# Redesigning a minibinder for a UrcA family protein

A lysine on one of the target's helices hydrogen bonds directly to the binder's backbone, just where the binder's first helix gives way to a loop. The target is a UrcA family protein from Erythrobacteraceae, or possibly one domain of it, and the binder has 82 residues. All structures here are models, and every effect on binding is a prediction that no experiment has checked.

Target sequence: MTDIQPYHWLRSGAALSVLLITSLAPITGTANARNLNAQDIYDARIIAAHNCNNTAKAAEYSEAAIDRCAAIYQATLKIERDAADATPQQRNTLAIARGLSMLTVGAGYAKLDGKMTARACRAVAALQQALALYTAGASPGLEGLYSLLTNTRDVSVPKCRQGGHM

Starting binder: MDAFDFFLYMIMKLDIEELAMVFAGNVDFSILKNKDLSLEEAWDLFVERKANEFPDDPEKIKFLKSFSDEEKRGFIKFVRED

The predicted pose of the binder on its target:
């Protein structure tokens, strides 16, 4: 029950709707009958990070598409000033959004540069910093994304160190 | 092709939700790390474990079964090289 189901609403139907217009289905008396809470605002950051990854892939990781993911990352930093009062789940959601945007930026620069370079490795460092904020156990629905990001860190950091960028 | 190159290939090939399906649940690659298993044995056991973690998600199983032999070998090499 706790692993994917609430996020499934956001990922399969509601998440895609948030990308276009946040209108939940014809039962959407829910758009105004569902009380949007502070968590929904944080969930939108993960959706934005998914969207910039999809956009970057479709654009074959042009620098403009990479820059849009970098902008998503920067937007999460602005929210961080308000995160001092955030719940562990809200902080985890923000950490995941940062990690996903930097995964895309790092992968994109590695592709464009043909190797791990200083700019790709700055994204890896940002991903590592985002993961340091994650509290295990507070967000069962994010564990798959967290695992993806920790694996990204674990294979990327050694490459960055071998190249002298960390 | 080292483990990082294969991981980057997977990131570029798959969307975030597909990547998360591979890593969702308990991240335990011990089956793939077992060098006494053939590629086919290791992959089949890995898929069986994912099926048990996601019994209501047959698309995850179909996705994992769609890997080519080259992709399976690359993923296993990635897991074994850390």
């Amino acid at each position: 029950m706790t692993d994917i189901q609430p996020y499934h609403w956001l990922r399969s139907g509601a998440a895609l709707s948030v990308l276009l217009i946040t209108s939940l289905a014809p039962i959407t008396g829910t758009a105004n009958a569902r009380n949007l809470n502070a968590q929904d605002i944080y969930d939108a950051r993960i959706i934005a990070a998914h969207n910039c990854n999809n956009t970057a892939k479709a654009a074959e990781y042009s620098e403009a598409a990479i820059d849009r993911c970098a902008a998503i990352y920067q937007a999460t930093l602005k929210i961080e000033r308000d995160a001092a009062d955030a719940t562990p789940q809200q902080r985890n959601t923000l950490a995941i959004a940062r990690g996903l945007s930097m995964l895309t930026v790092g992968a994109g620069y590695a592709k464009l540069d043909g190797k791990m370079t200083a700019r790709a490795c700055r994204a890896v460092a940002a991903l590592q910093q985002a993961l340091a904020l994650y509290t295990a156990g507070a967000s069962p629905g994010l564990e798959g994304l967290y695992s993806l990001l920790t694996n990204t860190r674990d294979v990327s950091v050694p490459k960055c160190r071998q190249g002298g960028h960390m | 092709m080292d483990a990082f190159d294969f991981f980057l290939y997977m990131i570029m090939k798959l969307d975030i939700e597909e990547l998360a399906m591979v890593f969702a649940g308990n991240v335990d690659f011990s089956i793939l790390k077992n060098k006494d298993l053939s590629l086919e044995e290791a992959w089949d056991l890995f898929v069986e474990r994912k099926a048990n973690e996601f019994p209501d998600d047959p698309e995850k199983i179909k996705f994992l079964k769609s890997f080519s032999d080259e992709e399976k070998r690359g993923f296993i090499k990635f897991v074994r090289e850390d």

That lysine is Lys57, and its partners are the binder's Ile11 and Leu14. The binder's first helix also lays Phe4, Phe7, Leu8 and Met12 against the target, while the second contributes Ile16, Leu19, Ala20 and Phe23. Each design is compared with the parent, the best design so far, and all changes are in the binder.

## I11M and E17R

The calculation disfavors I11M with E17R. In the parent, Ile11 rests against the target's Leu103, and Glu17 grazes its Arg11 and His50. The new design cannot be placed reliably. Methionine may fit less snugly, or arginine may be repelled by Arg11, but the two effects cannot be separated.

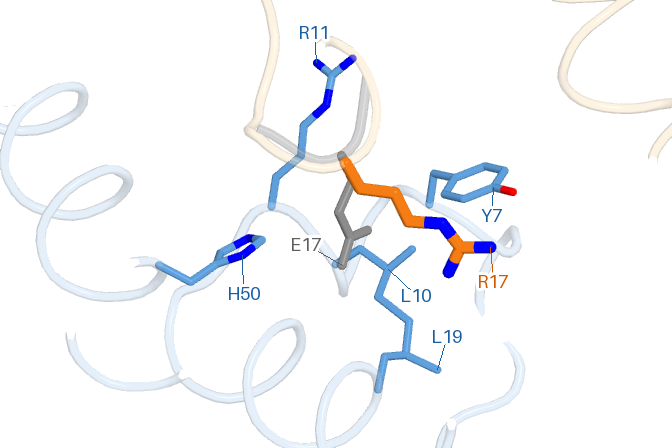
E17R near the target's Arg11 and His50, with the old side chain gray, the new one orange and target residues blue. Throughout, dashed lines are the polar contacts of just the one model drawn; a bond that most other predictions lack is treated as absent in the text.

## D15E and F54Y

D15E with F54Y comes out about even, so the parent stays. Asp15 brushes the target's Asn54 and Lys57, whereas glutamate, longer but equally charged, brushes only Lys57. Neither ring at binder position 54 makes steady contact. The binder shifts and gains hydrogen bonds to the target's His50 and Asn151, with no net benefit.

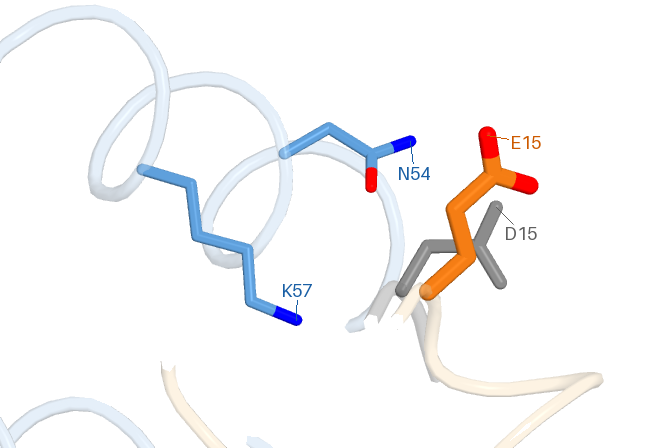
D15E beside the target's Asn54 and Lys57.

## F23G and V27I

F23G with V27I is strongly disfavored. The parent's Phe23 covers the target's Ser147, Leu148 and Asn151, while Val27 only skims Ser147. No dependable binding position emerges for the new design. Glycine removes the ring and tends to weaken helices, making it the likelier cause, though V27I is not tested alone.

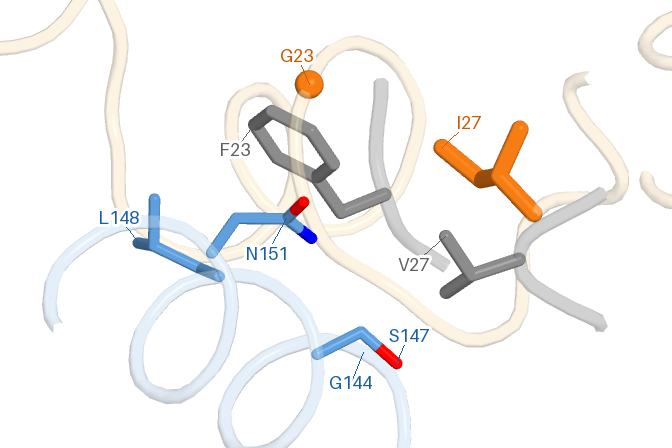
F23G and V27I laid onto the parent's pose, near the target's Gly144, Ser147, Leu148 and Asn151.

## D2G and F54Y

The calculation is indifferent to D2G with F54Y, and neither is kept. Glycine gives up Asp2's salt bridge to the target's Lys159, and Tyr54 again has no lasting contact. Phe23 gains a backbone hydrogen bond to the target's Ser147. The salt bridge seems dispensable here, perhaps because water competes well for charges on an end loop.

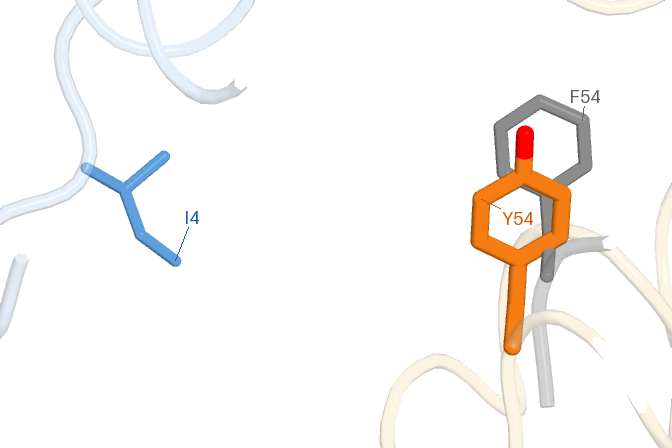
F54Y with the target's Ile4.

## F7T

F7T is roughly neutral, leaving the parent in place. Phe7 spans the target's Asn151, Thr152 and Val155, but the smaller threonine reaches only Val155. The binder moves, and Phe23 again picks up a backbone hydrogen bond to Ser147, which may offset the lost surface.

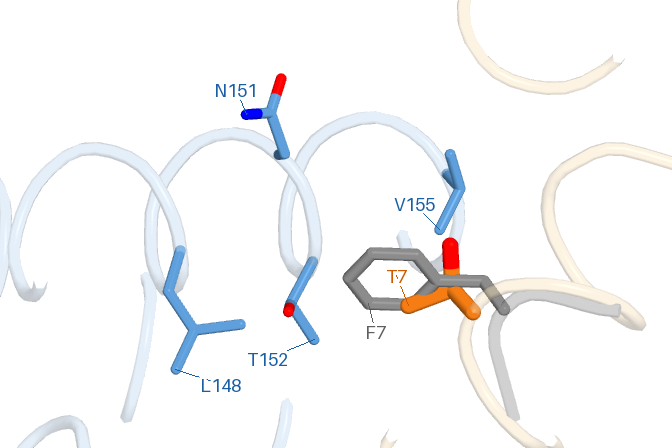
F7T facing the target's Leu148, Asn151, Thr152 and Val155.

## F7Y and I16Q

Together, F7Y and I16Q are heavily disfavored. The parent's Ile16 nestles among the target's His50, Asn53 and Leu100, and the new model is too uncertain to show what replaces those contacts. Glutamine's polar amide may suit that spot poorly. Tyrosine could also contribute, since room for a small threonine at position 7 does not imply room for an enlarged ring.

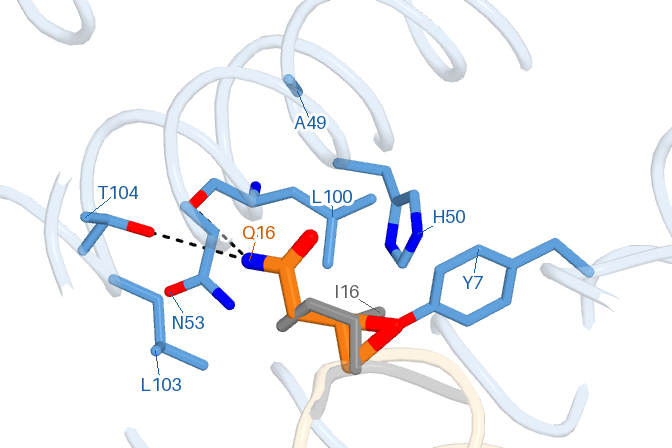
I16Q among target residues including His50, Asn53, Leu100 and Leu103.

## L19I and F23Q

L19I with F23Q is disfavored by a wide margin. Leu19 and Phe23 both lean on the target's Leu148 in the parent, and without them the binder has no trustworthy placement. Isoleucine branches closer to the backbone and glutamine is polar, so either could spoil the nonpolar cover over that leucine.

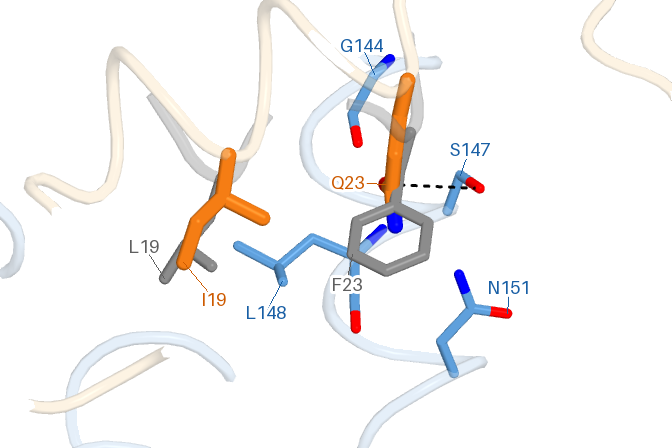
F23Q and L19I near the target's Gly144, Ser147, Leu148 and Asn151.

## M12N and A20E

The calculation favors M12N with A20E, and this design becomes the parent. Met12 lies against the target's Tyr61 and Lys111, whereas asparagine hydrogen bonds to Tyr61. Ala20 touches only the target's Leu145, while glutamate also reaches Gly144 and hydrogen bonds to the Leu145 backbone. Phe23 adds a backbone hydrogen bond to Asn151. Both new side chains find polar partners, a plausible source of the gain, though their shares are unknown.

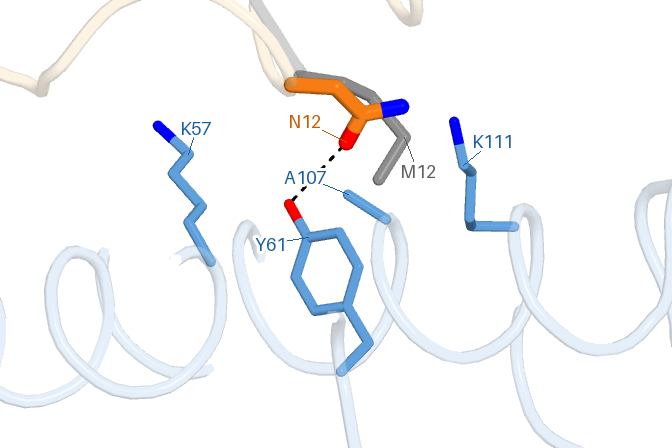
M12N with the target's Lys57, Tyr61, Ala107 and Lys111.

## L14E

On its own, L14E is sharply disfavored. Leu14 bonds to the target's Lys57 through its backbone, and with glutamate the complex can no longer be modeled with confidence. An acid near a lysine may look attractive, but the existing bond needs no side-chain charge. One possibility is that a nonpolar side chain holds this loop in shape.

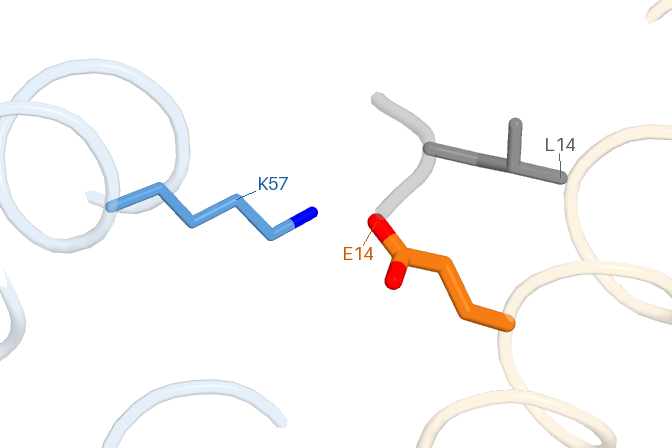
L14E laid onto the parent's pose, beside the target's Lys57.

## L14M and N34G

L14M with N34G is favored, and both changes carry forward. Met14 keeps the backbone hydrogen bond to the target's Lys57 and, like leucine, is nonpolar. Neither asparagine nor glycine at loop position 34 steadily touches the target. The contacts do not explain the gain, and neither change can claim it alone.

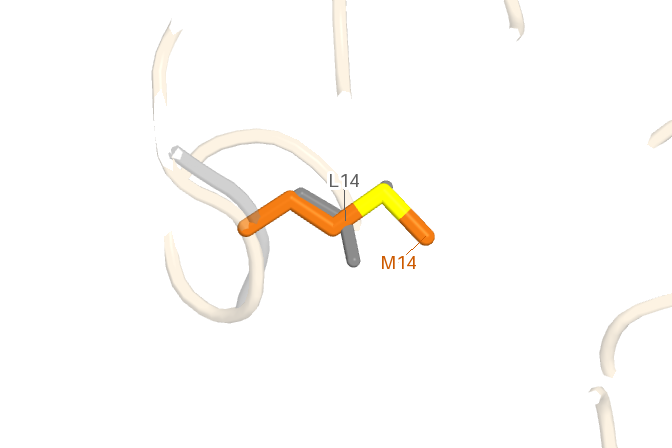
L14M, with no target residue close enough to draw.

## E20W and F78L

The calculation strongly disfavors E20W with F78L. Tryptophan still meets the target's Gly144 and Leu145 but loses Glu20's hydrogen bond to the Leu145 backbone. In the binder's sixth helix, Phe78 sits against the target's Asn151 and Val155, whereas leucine hardly reaches Val155. Either loss could matter, and a new contact between Ile11 and the target's Ala107 does not compensate.

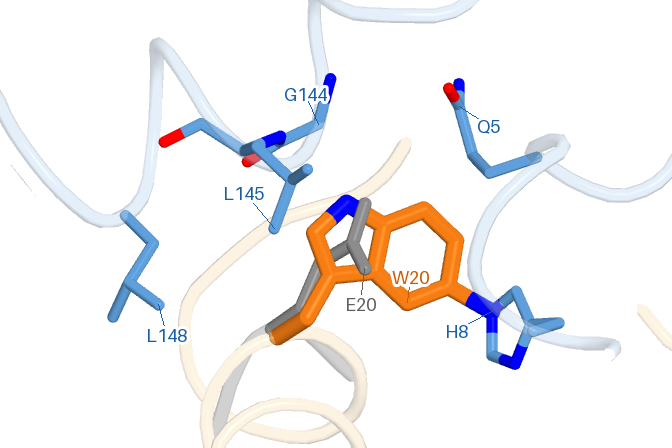
E20W near target residues including Gly144, Leu145 and Leu148.

## I11M and F23W

Pairing I11M with F23W is heavily disfavored. Met11 keeps contact with the target's Leu103 but loses the backbone bond to Lys57. Phe23 only grazes Leu148 and Asn151 in this parent, while tryptophan presses against both, reaches Val155 and forms a backbone hydrogen bond to Asn151. The binder shifts, with Gly25 gaining a backbone bond to Ser147 and Phe7 leaving Asn151. Extra local contact may come at the expense of the overall fit.

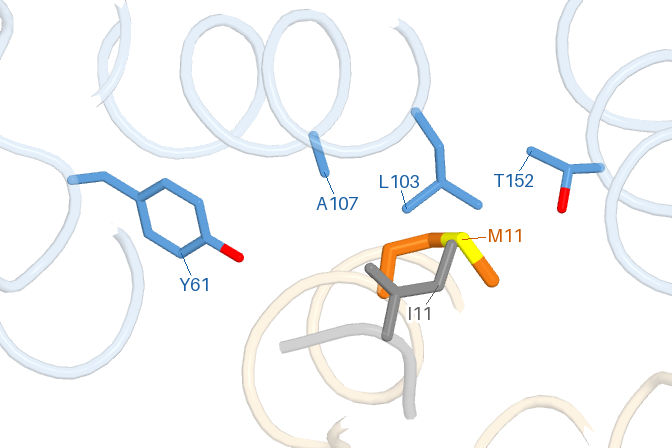
I11M with the target's Tyr61, Leu103, Ala107 and Thr152.

## F4L and D15M

F4L with D15M is also disfavored by a large margin. Leucine retains Phe4's partners on the target: Met116, Val155, Ser156 and Lys159. Methionine settles against Asn54, where Asp15 only brushes Asn53, Asn54 and Lys57, and the binder moves. These contacts offer no clear explanation, although the smaller leucine or the loss of charge near Lys57 might contribute.

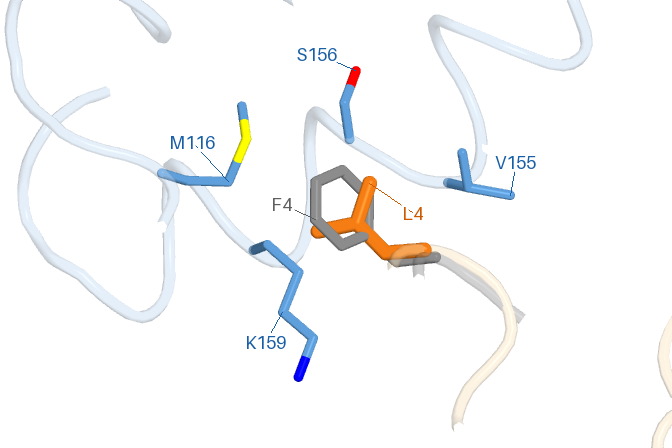
F4L with the target's Met116, Val155, Ser156 and Lys159.

## R49Q

R49Q is favored by the calculation and joins the parent. Neither side chain at this position in the fourth helix makes steady target contact. Elsewhere, Phe23 settles onto the target's Ser147 and Leu148 and gains a backbone hydrogen bond to Ser147. Glu20 loses its bond to Leu145, and Ala24 eases away from Gly144. The benefit is presumably indirect, perhaps through the binder's charge or internal packing.

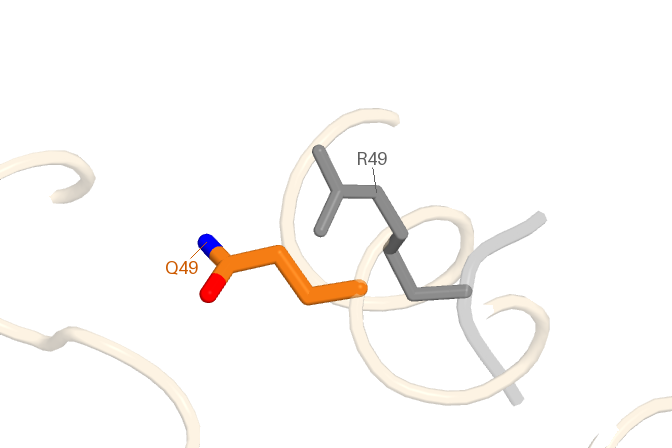
R49Q, with no target residue near enough to show.

## I16S and E20A

I16S with E20A is strongly disfavored. In the parent, Ile16 contacts the target's His50, Asn53 and Leu100, and Glu20 contacts Gly144 and Leu145. The new design has no reliable bound arrangement. Since the starting binder accommodates Ala20, suspicion falls more on the small, polar serine, though this pairing cannot prove it.

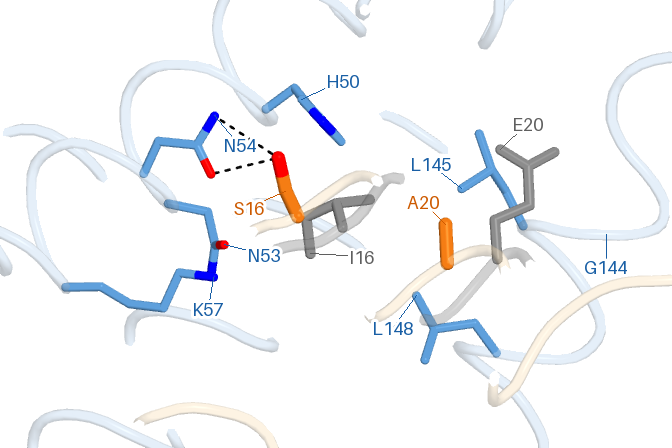
I16S and E20A with target residues including His50, Asn53, Gly144 and Leu145.

## A24N

The calculation heavily disfavors A24N. Both alanine and asparagine merely skim the target's Gly144, yet the binder shifts. Phe4 trades Val155 and Lys159 for Gly106 and Ala107, Ala3 meets Val155, and Phe7 leaves Asn151. A larger polar residue in this loop may disturb the seating of the first helix.

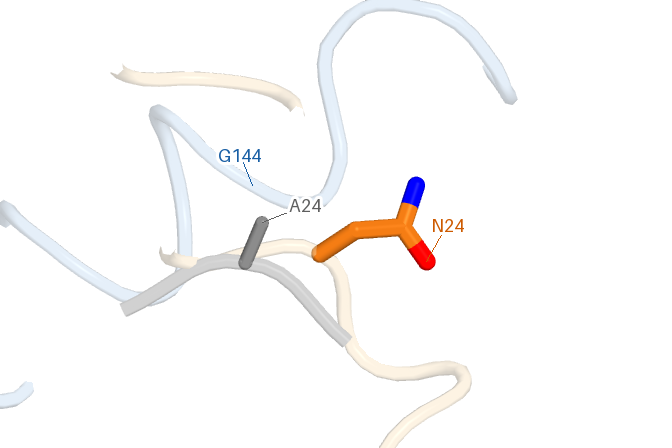
A24N beside the target's Gly144.

## What this target wants

The best design carries M12N, L14M, A20E, N34G and R49Q, and the calculation favors it greatly over the starting binder, with a confidently modeled interface.

Final binder: MDAFDFFLYMINKMDIEELEMVFAGNVDFSILKGKDLSLEEAWDLFVEQKANEFPDDPEKIKFLKSFSDEEKRGFIKFVRED

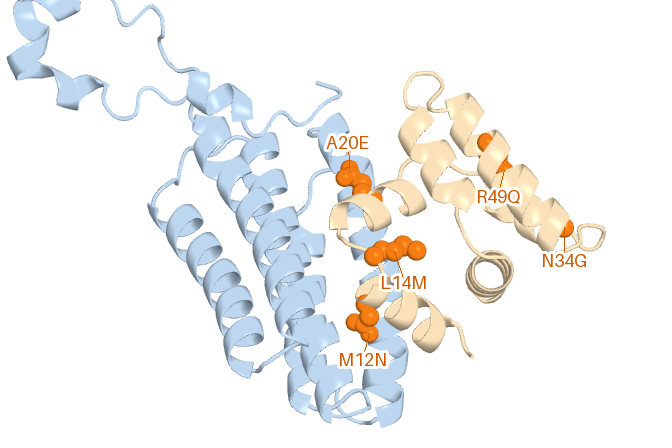
The final complex, with the target pale blue, the binder pale orange and side chains that differ from the start as orange spheres.

The predictions favor a largely nonpolar binding face: Phe4 and Phe78 at the target's Val155, Leu8 at Ala107, Ile11 at Leu103, Ile16 at Leu100, and Leu19 and Phe23 over Leu148. Much of this evidence comes from paired changes, so individual contributions remain uncertain. Phe7 and Asp2 appear more negotiable, at least in the starting binder.

Among polar contacts, the favored designs keep the backbone bonds from positions 11 and 14 to the target's Lys57, with leucine or methionine at 14. They also pair Asn12 with the target's Tyr61 and place Glu20 against Gly144 and Leu145. Away from the interface, glutamine is preferred to arginine at binder position 49.

The predictions argue most directly against glutamate at 14 and asparagine at 24. More tentatively, they discourage polar residues at 16, methionine at 11, tryptophan at 20, and trading Phe23 for glycine, glutamine or tryptophan.